Biochemist: What is the target, and where does the binder sit?

Structural biologist: It is a lipid/polyisoprenoid-binding YceI-like domain-containing protein. The site spans a helix and loops rich in lysines and aromatic residues. All structures and binding outcomes here are computed, not measured.

Biochemist: The target sequence is: MKKLILSLAVIAIALTSCKSEKKVEAKEEVKVEQKVTNPIDSYNVNVAESTVTWKGAHPVGEGHNGTITIEKGLFDVEGGVLKAGEFTLDMKTISCSDLEGKKKAGLEGHLKNEDFFNVEKFPSSKFVVASSEVKDGKLHITGNLTIKDVTKSITIPATLTENGNDVTLKSEVFGVDRTDFGVKYGSGKFFDNLKNKAINDVIEFSFDIKARK

Our starting 92-residue minibinder is: GITLEEFAKAFELIMDYDDVDAAEIFVKAAKDFSKEEIDKIVNEYLKENELDYTLELKSVSKDKVTFKFTDKNGKKGVFKIYSGGHAGPVPE

Here is the predicted structure of the unmutated complex.
């Protein structure tokens, strides 16, 4: 009996530690000292070949996943790091990939309404690069993320691959707490005992950006 | 129209399964019932399912039904049921 109790405690600690590694902390907006000022010398995002993926989860069941289209993006690379960059997401394009028909239409409509991203009022989300550095063999990009009317800084682990005039900027999977940006629908932070109506606060994102000069 | 029993069943399907067809039926039919009838149905479901918050009908529109949400600690919110599915609360 005592050995079983200890084993359960160890398992719980390990699971908690693994989950915390994907979430990025949302911090106060940081000052951006260097902006993209000459688009001719910058990498231009190929919108059609680039993807942004989202995944929402339930505490008890399966979540949903889908995409958001990049409207435009520009960034500067020097010495294997991003020196400046600006990326705009078209929130009107938020799409669910794992549902069909009425369920797909209903979820997409809900994500776009005032309970979530309120896309009629806030049709774009934006990420502005403040700095980046290579740490432990990975690129860490710090920038200001604006969702709705809230701006917070986050740091995203990624890999930059250069091939001539082409680059690929691919992130790890990273989690953003939606409540830091005022998205509070079904959040256990604000409501007790929601049971199957609760939705995890952390949304997982990743991106695979293709760009060229 | 639908019966009150069918209306109550639609609410159950929305809450248990996120049933989109039930949500459409529920939202469309809500104008045909009184506040007292709607409040009774939704709160009987909550009690039967050991959900310890309460709902009070606030409004009915073409696209949604909206309730005042109060949890057992007195915390307030807005609980919405959309014709496209999804039922749940947001803070005020």
């Amino acid at each position: 009996m005592k050995k079983l109790i200890l084993s359960l405690a160890v398992i719980a600690i390990a699971l908690t530690s693994c989950k915390s590694e994907k979430k990025v902390e949302a911090k106060e907006e940081v000052k951006v000292e260097q902006k993209v000022t000459n688009p001719i010398d910058s990498y231009n995002v190929n919108v059609a070949e680039s993807t942004v993926t989202w995944k929402g989860a339930h505490p008890v069941g399966e979540g949903h996943n889908g995409t958001i289209t990049i409207e435009k993006g520009l960034f500067d690379v020097e010495g294997g790091v991003l020196k400046a960059g600006e990326f705009t997401l078209d929130m009107k394009t938020i799409s669910c990939s794992d549902l069909e028909g009425k369920k797909k239409a209903g979820l997409e409509g809900h994500l776009k309404n005032e309970d979530f991203f309120n896309v009629e009022k806030f049709p774009s989300s934006k990420f502005v690069v403040a700095s980046s550095e290579v740490k432990d063999g990975k690129l860490h990009i710090t920038g200001n993320l604006t969702i709705k009317d809230v701006t917070k800084s986050i740091t995203i682990p990624a890999t930059l691959t250069e091939n001539g005039n082409d680059v690929t900027l691919k992130s790890e999977v990273f989690g953003v707490d939606r409540t830091d940006f005022g998205v509070k629908y079904g959040s256990g932070k604000f409501f007790d005992n929601l049971k199957n109506k609760a939705i995890n606060d952390v949304i997982e994102f990743s991106f695979d950006i293709k760009a060229r000069k | 129209g639908i019966t009150l029993e069918e209306f109550a069943k639609a609410f159950e399907l929305i809450m248990d399964y996120d049933d989109v067809d039930a949500a459409e039926i529920f939202v469309k039919a809500a104008k045909d019932f009184s506040k007292e009838e709607i409040d009774k149905i939704v709160n009987e479901y909550l009690k039967e399912n050991e959900l310890d918050y309460t709902l009070e009908l606030k409004s009915v529109s073409k696209d949604k039904v909206t309730f005042k949400f109060t949890d057992k600690n007195g915390k307030k919110g807005v609980f919405k049921i959309y014709s496209g599915g999804h039922a749940g609360p947001v803070p005020e």

Mutations are in the binder, and each step is compared with the reference, the best design so far. Is the M15H+D21N+Y82N variant predicted to bind more tightly than the start?

Structural biologist: Met15 lies against target Lys197 and hydrogen-bonds through its backbone to Asn196. Asp21 pairs with target Lys102, and Tyr82 contacts target His110, Asn113 and Asp115. The prediction is no, far less tightly. His15 keeps its partners, Asn21 trades a salt bridge for a hydrogen bond, and Asn82 hardly reaches the target. This step cannot apportion the blame.

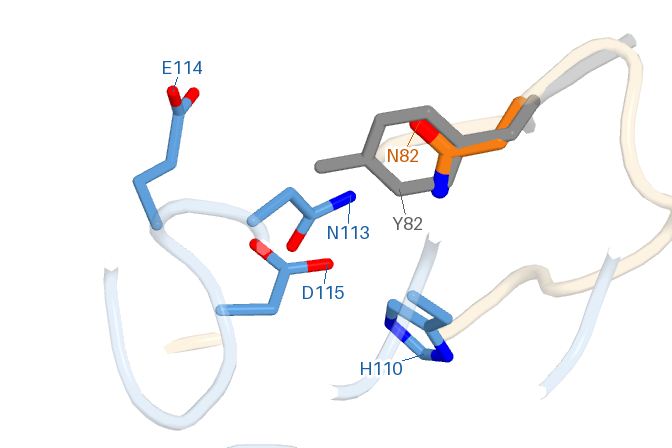
Y82N near target His110, Asn113 and Asp115, with the old side chain gray, the new one orange and target residues blue. Each close-up shows one of several predicted models, with close polar atoms joined by dashes; the text follows the consensus of the predictions, so the two can differ.

Biochemist: In which direction does P89F push predicted binding?

Structural biologist: Pro89, in the last strand, rests on target Phe191 and Leu194, its backbone bonded to that of Gly186. Predicted binding goes down. Phe89 keeps those contacts and reaches target Lys197, but binder Asp21 loses its salt bridge to target Lys102. The bulky ring may shift the binder.

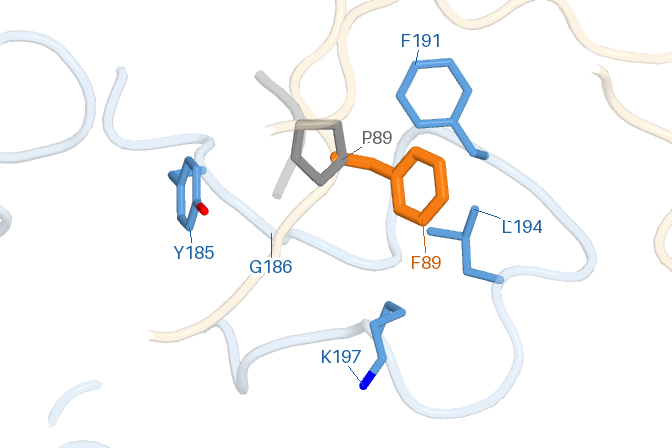
P89F with target Gly186, Phe191, Leu194 and Lys197.

Biochemist: Is Y82N alone bad news?

Structural biologist: From the third strand, Tyr82 packs against target His110, Asn113 and Asp115, hydrogen-bonding to the last two. Yes, predicted binding weakens. Asn82 only grazes target Asn113, apparently too short to replace the ring and its hydroxyl.

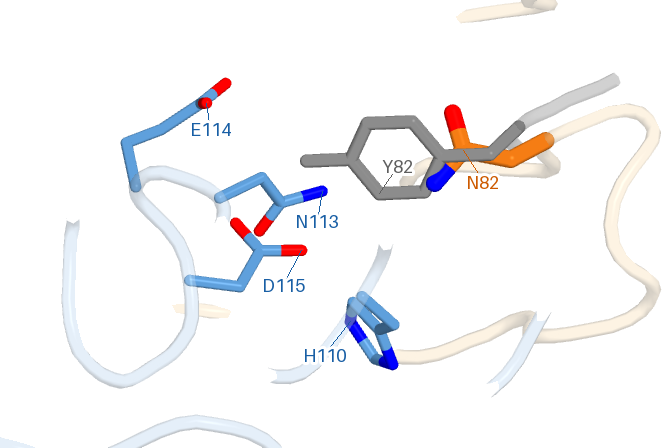
Y82N with target His110, Asn113, Glu114 and Asp115.

Biochemist: Is S61E+T66L+H86Q a downgrade?

Structural biologist: Ser61 and Thr66 have no lasting target contact, while His86 touches target Leu107 and His110 and bonds to the Leu107 backbone. No, it is a predicted upgrade and becomes the reference. Gln86 keeps only the His110 contact, and Glu61 and Leu66 stay off the interface. The contacts don't explain the gain, and no single mutation can be credited.

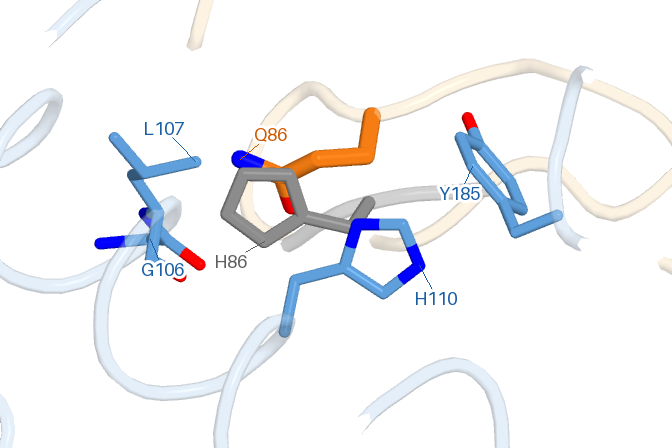
H86Q with target Gly106, Leu107, His110 and Tyr185.

Biochemist: Is predicted binding lost with K76R?

Structural biologist: Lys76, in the third strand, has no consistent target partner. No, predicted binding is preserved, and the reference stays. Arg76 merely brushes target Phe191, so exchanging positive side chains here seems immaterial.

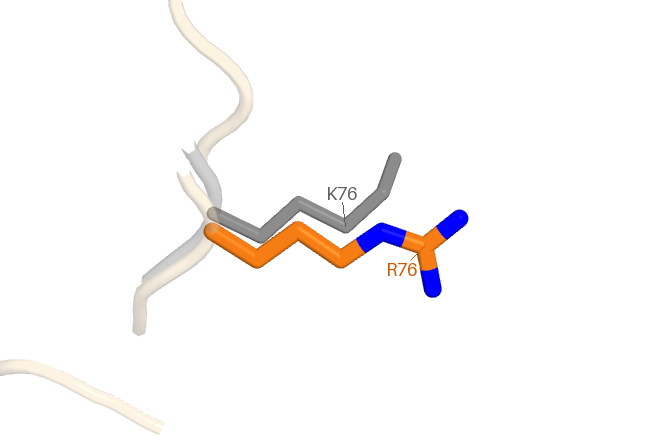
K76R, with no target residue close enough to draw.

Biochemist: Is the P91V variant predicted to bind more tightly than the reference?

Structural biologist: Pro91, near the binder's end, nestles against target Lys184, Phe190 and Phe191. No, far less tightly, by prediction. Val91 keeps both phenylalanines but loses Lys184. Proline's ring probably supplies a close fit and a rigid backbone that valine cannot.

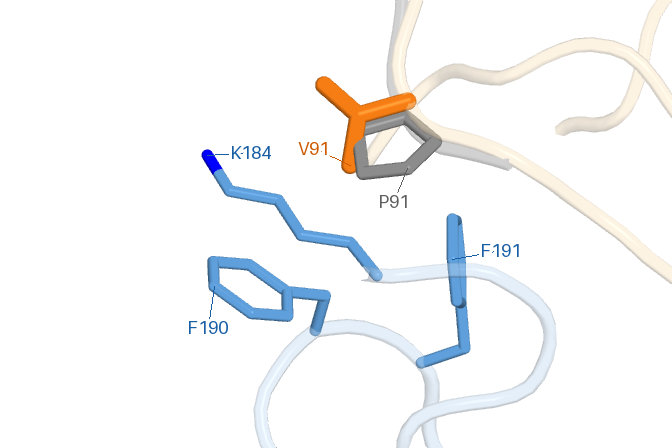
P91V with target Lys184, Phe190 and Phe191.

Biochemist: Which way does P89I move computed binding?

Structural biologist: Pro89 again starts against target Phe191 and Leu194, bonded to Gly186. Predicted binding stays put, as does the reference. Ile89 retains all of this, suggesting that a modest aliphatic side chain suits this hydrophobic patch as well as proline.

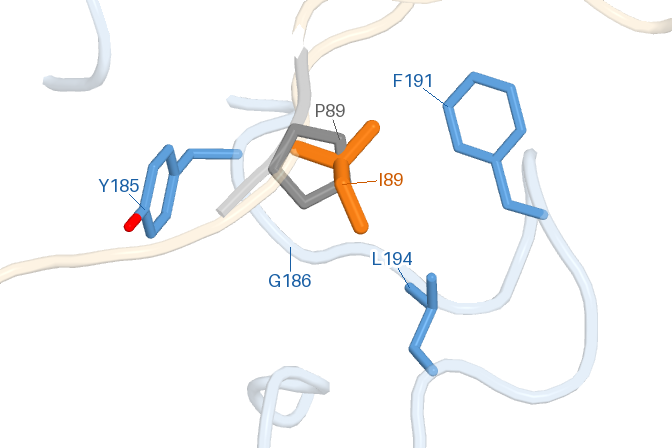
P89I with target Tyr185, Gly186, Phe191 and Leu194.

Biochemist: Is V90E bad news?

Structural biologist: Val90 sits against target Asp115 and Tyr185. Yes, very bad news in the prediction. Glu90 loses that packing and brings its negative charge close to Asp115, so repulsion probably compounds the loss of nonpolar contact.

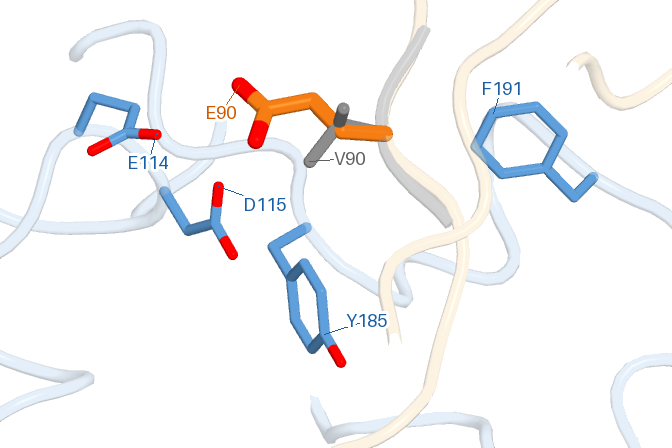
V90E with target Glu114, Asp115, Tyr185 and Phe191.

Biochemist: Should K62D count as a downgrade?

Structural biologist: Lys62 is in a loop, without steady target contact. No, it is a computed upgrade and the new reference. Asp62 finds no partner either, and binder Lys64 loses its salt bridge to target Glu114, so contacts offer no explanation. A more negative binder might suit this lysine-rich site, but that is conjecture.

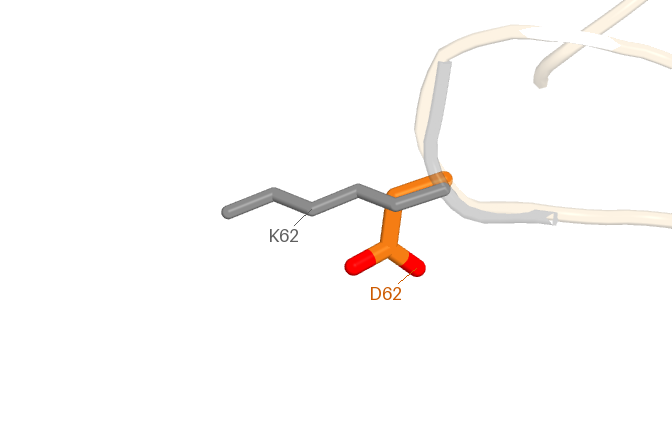
K62D, with no target residue near enough to show.

Biochemist: Is P89Y expected to cost any binding?

Structural biologist: Pro89 still has its target partners Gly186, Phe191 and Leu194. Yes, predicted binding declines. Tyr89 keeps them and adds Lys197, but binder Glu50, Asp52 and Phe69 lose contacts with the target's 193–195 stretch. As with phenylalanine, an aromatic ring seems to fit only at the expense of contacts elsewhere.

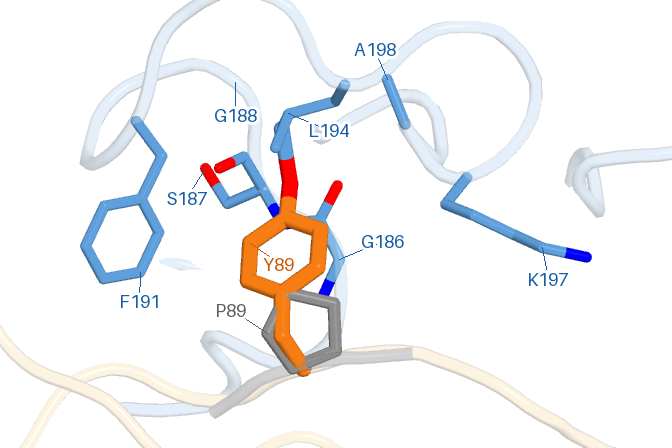
P89Y with target Gly186, Phe191, Leu194 and Lys197.

Biochemist: Is Y53D+K80R+Y82F predicted to tighten binding?

Structural biologist: Tyr53 skims target Asn193 and Leu194, Lys80 forms salt bridges with target Glu114 and Asp115, and Tyr82 hydrogen-bonds to Asn113 and Asp115. No, the prediction is far worse, and the binder cannot be placed reliably, so its new contacts are unknown. Losing the Tyr82 hydroxyl could matter, but so could either other mutation.

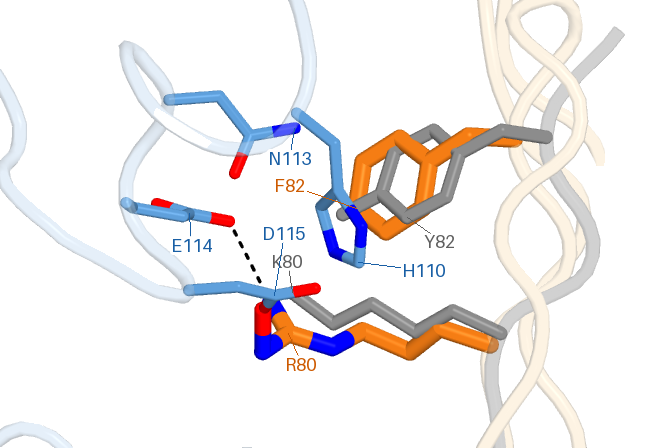
Y82F+K80R with target His110, Asn113, Glu114 and Asp115.

Biochemist: Where does L51M take modelled binding?

Structural biologist: Leu51, in a loop, leans on target Lys195. Nowhere, according to the prediction, so the reference stands. Met51 does the same job, presumably covering the hydrocarbon part of the lysine equally well.

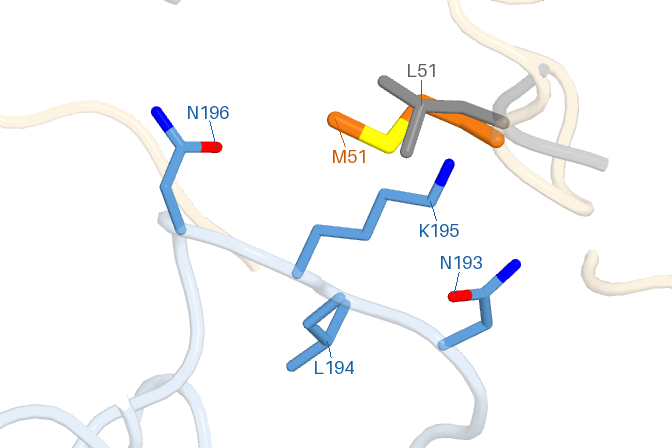
L51M with target Asn193, Leu194, Lys195 and Asn196.

Biochemist: Is E50Y bad news?

Structural biologist: Glu50 hydrogen-bonds through its backbone to target Asn193 and Lys195. The predicted effect is neither good nor bad, and Glu50 stays. Tyr50 keeps only the Asn193 bond. The side chain probably matters little because the backbone makes the contact.

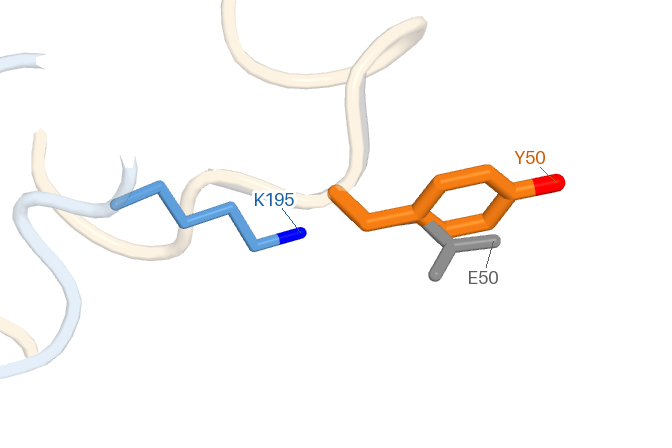
E50Y beside target Lys195.

Biochemist: Is L51I a downgrade?

Structural biologist: Leu51 provides that packing against target Lys195. Yes, a predicted downgrade. Ile51 scarcely touches the lysine, and binder Glu50 loses its backbone bond to it. Branching next to the backbone may prevent the reach that leucine and methionine share.

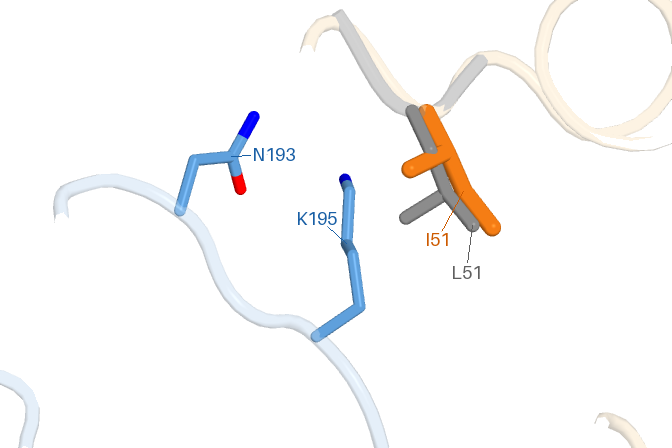
L51I with target Asn193 and Lys195.

Biochemist: Is computed binding lost with F69Q?

Structural biologist: Phe69, in the second strand, packs against target Phe191 and Leu194. No, predicted binding improves, making this the reference. Gln69 makes little contact with either. Binder Lys75 gains a hydrogen bond to the target's Phe190 backbone, while binder Glu50 and Asn73 lose bonds to target Lys195 and Asp192. Removing the ring may let the target loop settle differently, but the contacts don't clearly explain the gain.

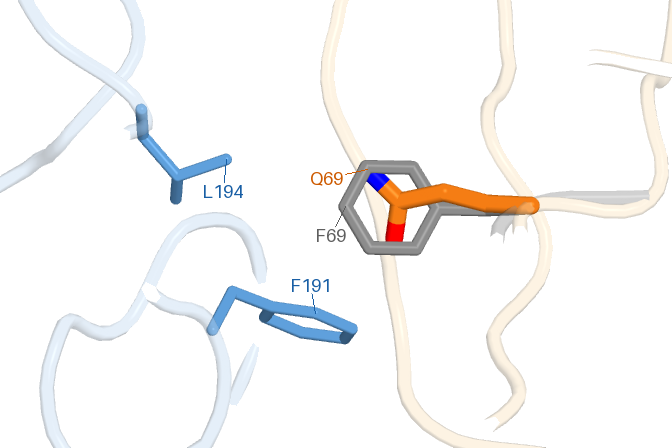
F69Q with target Phe191 and Leu194.

Biochemist: Which design is best overall?

Structural biologist: The one carrying S61E+K62D+T66L+F69Q+H86Q, which is predicted to bind far better than the start, with a confidently modelled interface.

Its sequence is: GITLEEFAKAFELIMDYDDVDAAEIFVKAAKDFSKEEIDKIVNEYLKENELDYTLELKSVEDDKVLFKQTDKNGKKGVFKIYSGGQAGPVPE

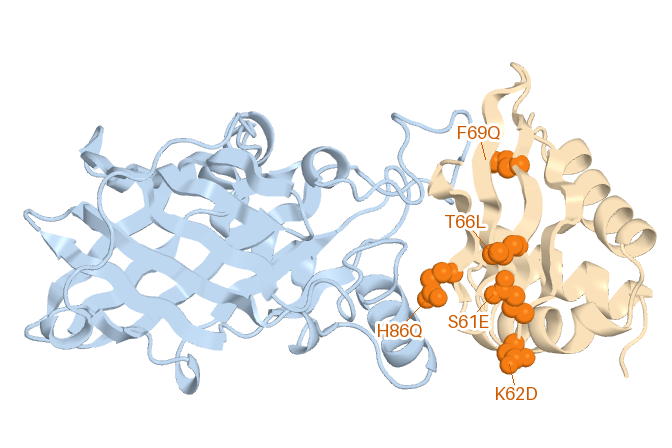
The final complex, with the target pale blue, the binder pale orange and side chains that differ from the start as orange spheres.

Biochemist: So what does this target want from a binder?

Structural biologist: The predictions favor a last strand that bonds through its backbone to target Tyr185 and Gly186 and presents compact, nonpolar side chains. That means proline or isoleucine at binder position 89, valine at 90, and proline at 91 against target Lys184, Phe190 and Phe191. They also favor binder Tyr82 reaching target His110, Asn113 and Asp115, and leucine or methionine at 51 against target Lys195.

Complementary charges surround these contacts, though none is tested alone: binder Lys80 meets target Glu114 and Asp115, binder Asp21 and Glu24 meet target Lys102, and binder Asp18 meets target Lys197. Binder Asp62 and Gln69 are favored despite making little or no contact.

The predictions argue against aromatic rings at binder position 89, glutamate at 90, valine at 91, a short side chain like asparagine at 82, and isoleucine at 51.